The starting design was a nanobody (VHH) modelled against an antibiotic biosynthesis monooxygenase from Betaproteobacteria.

Target: MITVIFEFTPHEGKFPDYMRVVDTLREDLAKADGFIQLERFESVTNKGKFLSLQYWRDEESVDKWRNLQKHREAQKQGRASVFKDYRITICSVLRDYRMDRQREQVPQDSLKVHG

Starting design: QVQLQESGGGLVQAGGSLRLSCAASGSSSGFVIMGWYRQAPGKEREFVAGIRLNGYTRYADSVKGRFTISRDNAKNTVYLQMNSLKPEDTAVYYCAVTDNLGVRLPSIRESDFTYWGQGTQVTVSS

Co-folded model of the target and the binder:
Amino acid sequence: MITVIFEFTPHEGKFPDYMRVVDTLREDLAKADGFIQLERFESVTNKGKFLSLQYWRDEESVDKWRNLQKHREAQKQGRASVFKDYRITICSVLRDYRMDRQREQVPQDSLKVHG
Amino acid sequence: QVQLQESGGGLVQAGGSLRLSCAASGSSSGFVIMGWYRQAPGKEREFVAGIRLNGYTRYADSVKGRFTISRDNAKNTVYLQMNSLKPEDTAVYYCAVTDNLGVRLPSIRESDFTYWGQGTQVTVSS
């Protein structure tokens, strides 16, 4: 299982522009092979900084999705005008725990590659 | 508004089969996750099965190998084929859906689902 971490700071007044792009991609992302989960957070300490946390089945599924996004970006030519700063980190998930009052002691998630 | 209509519940003898259906209306896009929950008398509502828009499925351990979830995306309809039914499967079965990309299967929290059906009774007699 792969985690994609996208940290970003939009230019002033550009967060709605980012969200408009996100909204147009929502169904395609939900249909993408290997997609598991996406959630967004705002930094508590750095106002205006955000994090997008995604989970994917494997590197192949991430690469297919990212190649589609690179092609779309080339056609639109607008991404650099939205972000003041960003960072992308792609991680392999070694362990995945969740608070579960019925199964607190032994993690089993390393054996479950589907979401 | 989104409305969920469950059907296919009823009374069946142990070892029998039932097929539940849940049709969702009032959404312009497909739901990311459609699923089934159940609640037996005096118990908390529990996850049974879920299916993603991309076709990936998850089952509770108690129903794995006996129940099969499927969906028809053109009809926004989710199905639950229940085979080899046991008295322990007796419950009200609820259809649940979400368009929240932040939800994983199995969902740990009922609050992760946006819309719930009214429920359909399944009774398995010995």

Numbering is sequential along each chain, not an antibody scheme. CDR2 lay over the target's helix end (A30, K31) and the loop that follows. In CDR3, L101 and G102 paired backbones with the target strand at L38, R104 lay across the neighbouring side chains, and R109 and D112 sat near target R98.

Structures and outcomes were computed, not measured, with each effect drawn from a comparison of modelled interfaces. Every step mutated the template, the best design up to that point.

## Step 1: R104→I

R104 packed on target I36, Q37 and Y55, hydrogen-bonded to Q37 and formed a salt bridge with D96. The isoleucine variant ranked worse and was dropped. It kept only the packing on I36 and Q37. Binder S107 gained a hydrogen bond to target R98 and R109 moved away from that like charge, but this apparently did not offset the loss of arginine's reach and polar contacts.

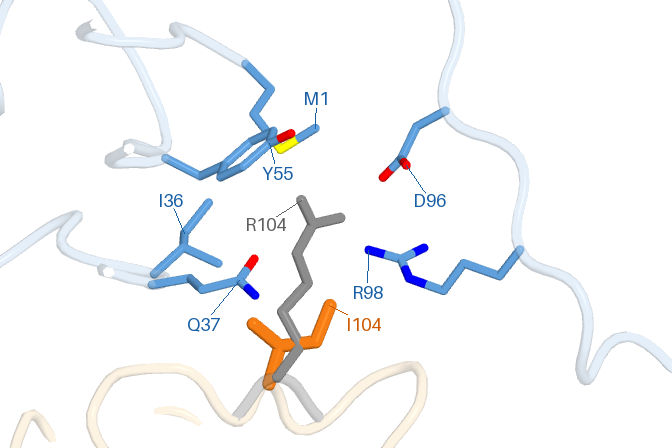
R104→I with target I36, Q37, Y55 and D96, showing the old side chain in gray, the new one in orange and target residues in blue. Each close-up shows one of several predicted models, with close polar atoms joined by dashes; the text follows the consensus of the predictions, so the two can differ.

## Step 2: R52→K

R52, in CDR2, hydrogen-bonded to the backbone of target I36. With lysine, predicted affinity was higher, and the variant became the template. K52 bonded to the backbones of both F35 and I36, suggesting that its compact amine fitted between their carbonyls better than the broad guanidinium.

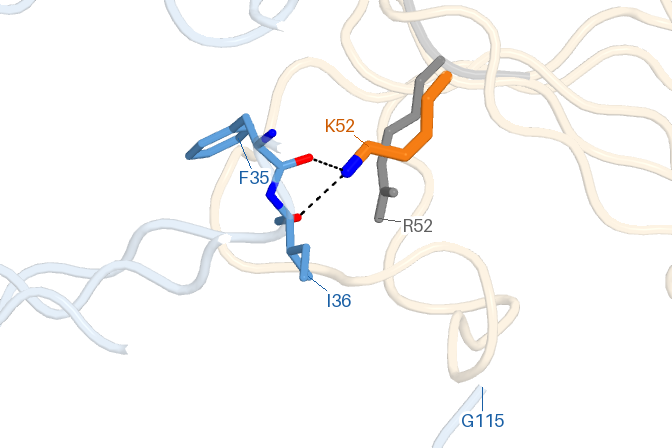
R52→K beside target F35 and I36.

## Step 3: K52→W

Tryptophan replaced the lysine that bridged those two target backbone groups. The variant ranked far worse and was discarded. No reliable complex emerged, probably because a bulky, rigid ring could not reproduce the amine's bonds.

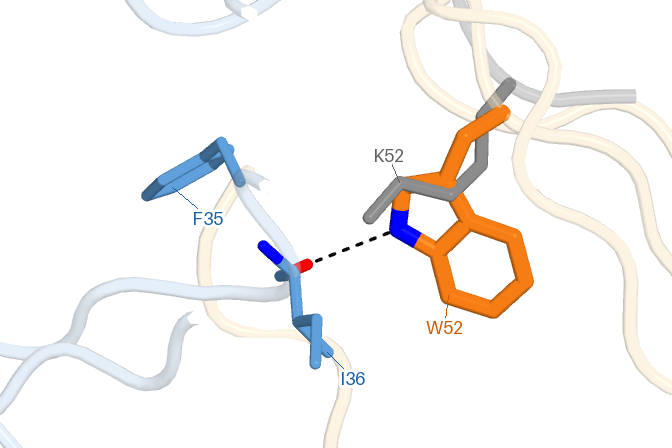
K52→W with target F35 and I36.

## Step 4: K52→A

The same lysine was shortened to alanine. This was predicted to be severely damaging, so K52 stayed. The binder's placement again became uncertain. Since a small side chain also failed, the missing hydrogen bonds were a likelier explanation than crowding alone.

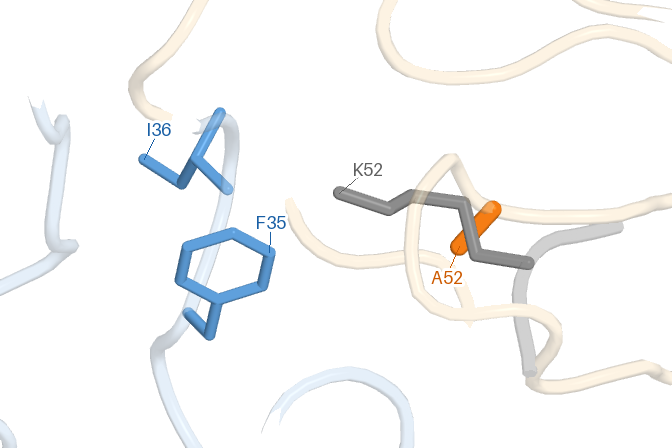
K52→A with target F35 and I36.

## Step 5: S29→T, L101→R, R104→W

S29, in CDR1, grazed target R26. L101 packed on target R26, A30 and F35, while R104 held its contacts around Q37 and D96. The variant was expected to be a much weaker binder and was rejected. It had no dependable pose. Charging a nonpolar contact and removing a salt bridge were both plausible causes, but could not be separated.

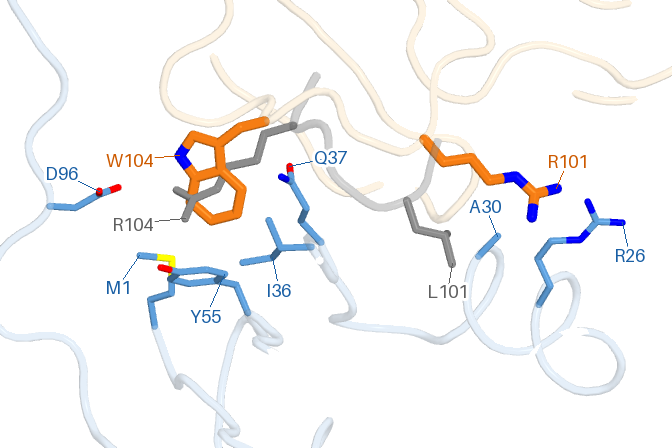
R104→W and L101→R with target R26, A30, I36, Q37, Y55 and D96.

## Step 6: L101→D

Here the leucine between the target's helix and strand was mutated alone. Predicted affinity was far lower, and L101 was retained. The model could not settle on a pose. Despite target R26 nearby, a short, charged side chain was probably ill-suited to the nonpolar surface of A30 and F35.

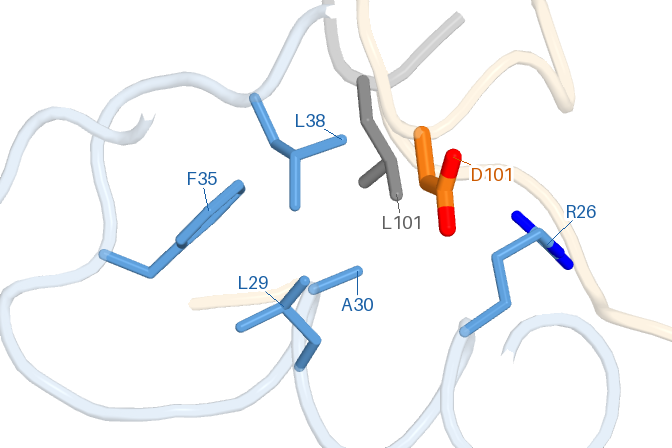
L101→D, overlaid on the template's pose, with target R26, A30, F35 and L38.

## Step 7: V32→A, T57→P, S107→R

V32 lightly touched target R26 and A30, T57 had no stable contact, and S107 hydrogen-bonded to target R98. Together the mutations ranked far worse and were set aside. The docking was unreliable. R107 may have repelled R98, or proline may have distorted CDR2.

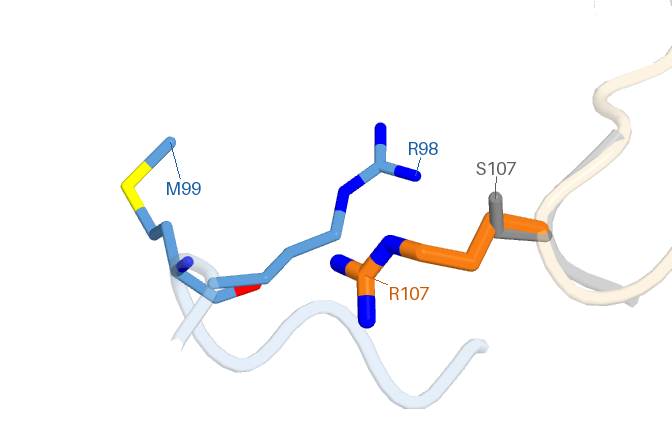
S107→R, overlaid on the template's pose, with target R98 and M99.

## Step 8: G30→S, L53→P, L101→G

G30 brushed target R26 and E27, L53 packed on target A30 and K31, and L101 lay against the same helix. The combination was predicted to be highly damaging and was not kept. No clear binding mode remained, perhaps because both leucines covering the helix were gone.

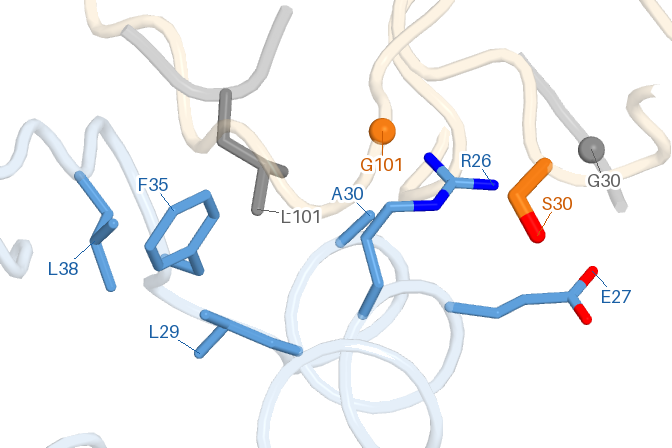
L101→G and G30→S, overlaid on the template's pose, with target R26, E27, A30 and F35.

## Step 9: L53→M

The leucine on target A30 and K31 became methionine. This was predicted to be advantageous and was carried forward. M53 kept both contacts and reached target E27, while binder N54 gained a backbone hydrogen bond with target A30. The longer, unbranched side chain may have let CDR2 settle closer to the helix.

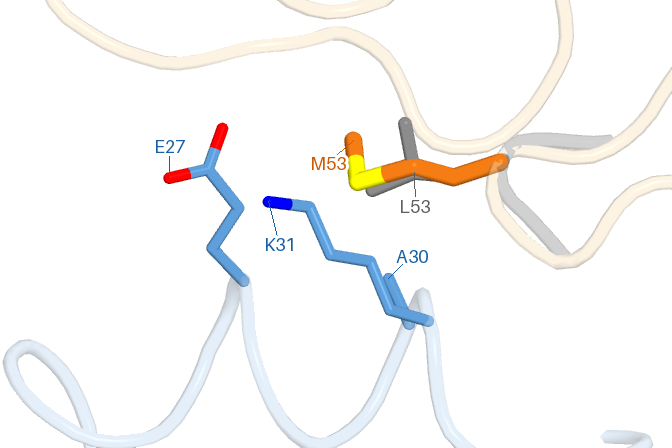
L53→M against target E27, A30 and K31.

## Step 10: N100→Y, R104→P, R109→M

N100 barely met target R26, R104 anchored on the target's strands and D96, and R109 sat near the like charges of target R98 and R101. The variant ranked far worse, leaving the template unchanged. Its pose was uncertain. Any relief from repulsion was possibly outweighed by proline, which removed R104's side chain and would constrain the loop.

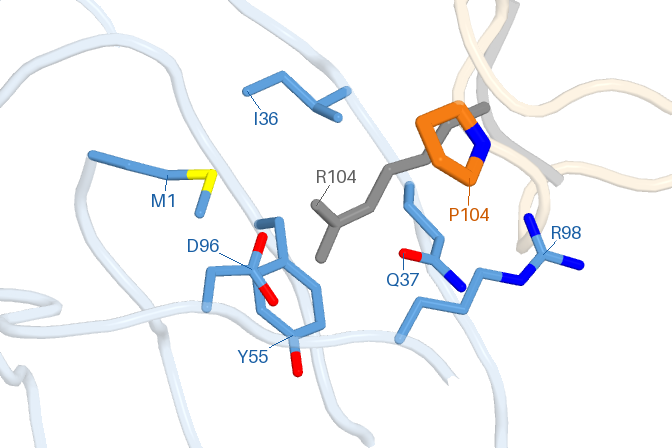
R104→P, overlaid on the template's pose, with target I36, Q37, Y55 and D96.

## Step 11: V103→I, R104→V, S107→G

V103 made slight contact with target I36 and Q37, next to R104, and S107 bonded to target R98 through both backbone and side chain. A much weaker binder was expected from this set, and it was dropped. No trustworthy complex was found. Loss of R104 was a likely contributor, as in step 1, though it was not isolated here.

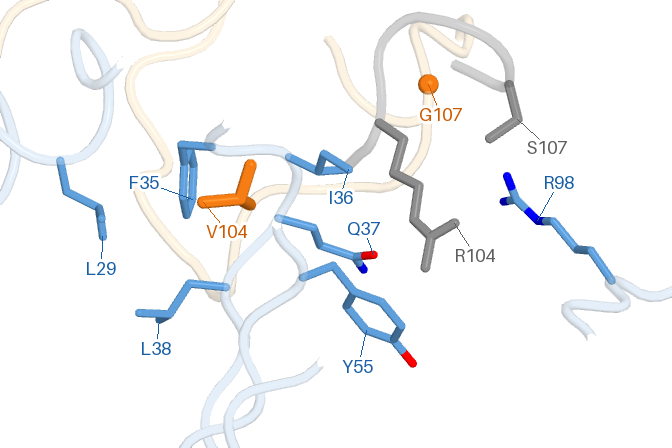
R104→V and S107→G, overlaid on the template's pose, with target I36, Q37, Y55 and R98.

## Step 12: S107→D

Aspartate replaced the serine bonded to target R98. The mutation was predicted to be tolerated, ranking about the same, and S107 stayed. D107 kept the backbone bond, packed on R98 and formed a salt bridge with it. The charge pair may have been worth little more than the hydrogen bond it replaced.

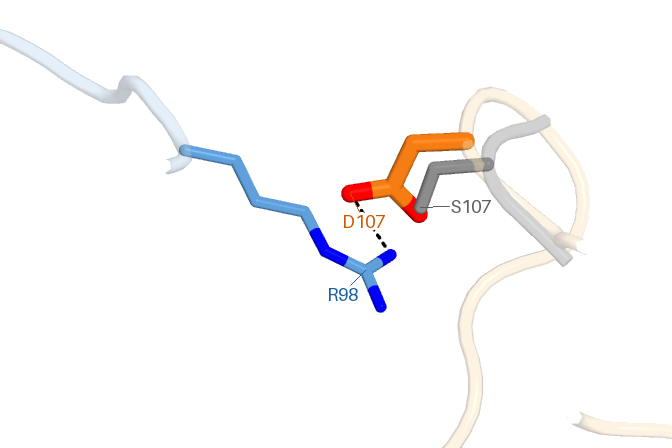
S107→D beside target R98.

## Step 13: S29→V, K52→R, L101→F

S29 had no lasting contact, K52 bonded to the target backbone at F35 and I36, and L101 packed on target R26, A30 and F35. Predicted affinity was much lower, and the mutations were discarded. The binder had no well-defined placement. Arginine at 52 had supported a pose earlier, so phenylalanine's bulk may have contributed.

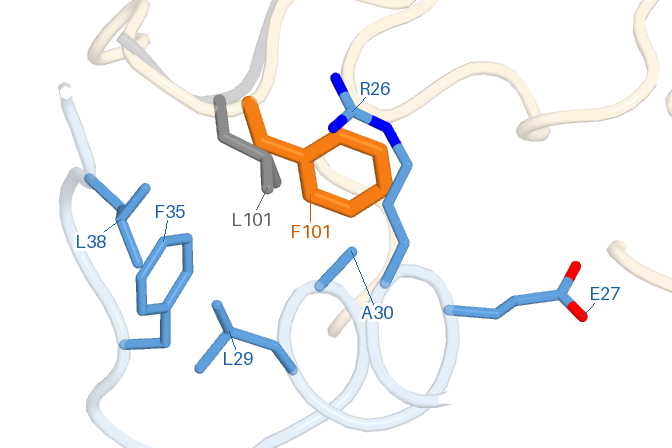
L101→F, overlaid on the template's pose, with target R26, A30, F35 and L38.

## Step 14: S29→N, D99→T, L101→R

S29 again lacked a steady contact, D99 bonded through its backbone to target R26, and L101 packed beside it. This variant ranked far worse and was rejected. It gave no convincing pose. As in step 5, arginine at 101 would face both a nonpolar patch and positive R26, although the other mutations may have mattered.

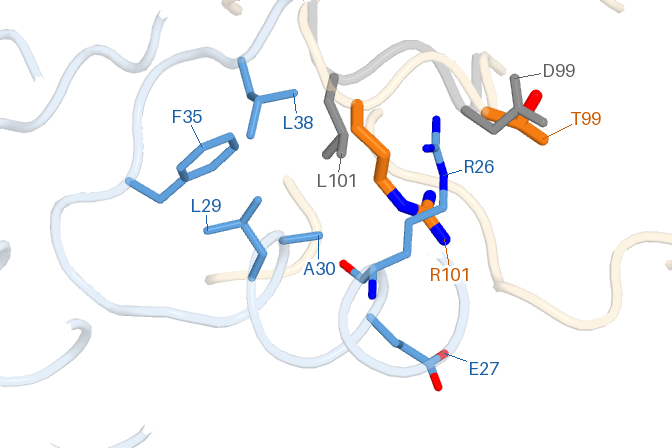
L101→R and D99→T, overlaid on the template's pose, with target R26, A30 and F35.

## Step 15: S28→D, S107→G, D112→E

Neither S28 nor, in this template, D112 touched the target consistently, while S107 bonded to target R98. The variant was expected to be a stronger binder and became the template. E112 formed a salt bridge with R98, G107 kept the backbone bond, D28 made no stable contact, and M53 lost its packing on target E27. Glutamate's extra reach was a plausible reason, but no mutation was tested alone.

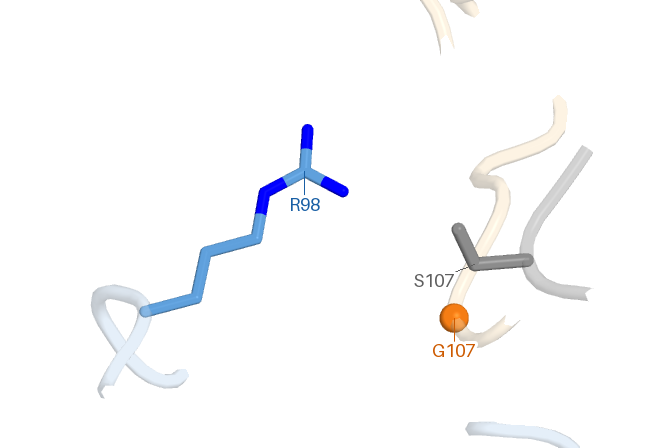
S107→G beside target R98.

## Step 16: V32→A, K52→R, M53→L

V32 grazed target R26 and A30, K52 bonded to the target backbone, and M53 packed on target A30 and K31. The variant ranked far worse and was not adopted. The pose shifted, none of the three new residues held a steady contact, and R104 lost its packing on target I36. Two favorable mutations had been reversed, but the starting design had docked with R52 and L53, so that alone did not explain the shift.

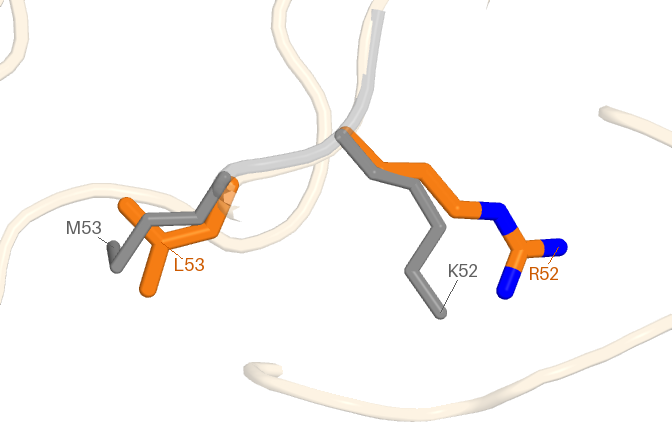
K52→R and M53→L, with the template overlaid on the new pose and no target residue near enough to draw.

## The final design and the target's preferences

The best design came from step 15 and carried S28→D, R52→K, L53→M, S107→G and D112→E. It ranked far better than the start, and its interface was predicted with confidence.

Final design: QVQLQESGGGLVQAGGSLRLSCAASGSDSGFVIMGWYRQAPGKEREFVAGIKMNGYTRYADSVKGRFTISRDNAKNTVYLQMNSLKPEDTAVYYCAVTDNLGVRLPGIRESEFTYWGQGTQVTVSS

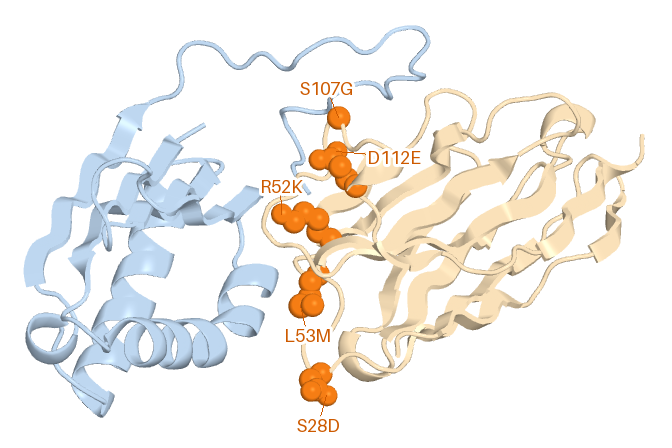
The final complex, with the target in pale blue, the binder in pale orange and side chains that differ from the start as orange spheres.

In CDR2, the predictions favored lysine at 52 to bond with the target backbone at F35 and I36, and flexible, nonpolar methionine at 53 over target A30 and K31. N54, never varied, added bonds to the adjoining target backbone.

In CDR3, they favored leucine at 101 on target A30 and F35, with L101 and G102 pairing backbones with target L38. Position 104 was best served by arginine, long enough to cover target I36, Q37 and Y55 and pair with D96. Around target R98, position 107 accepted serine, aspartate or glycine, each keeping the backbone bond, and glutamate at 112 supplied a salt bridge.

The predictions argued against tryptophan or alanine at 52, aspartate at 101 and isoleucine at 104. Other replacements at 101 and 104, arginine at 107 and the CDR prolines also fared poorly, but only in combinations, so their individual costs remained uncertain.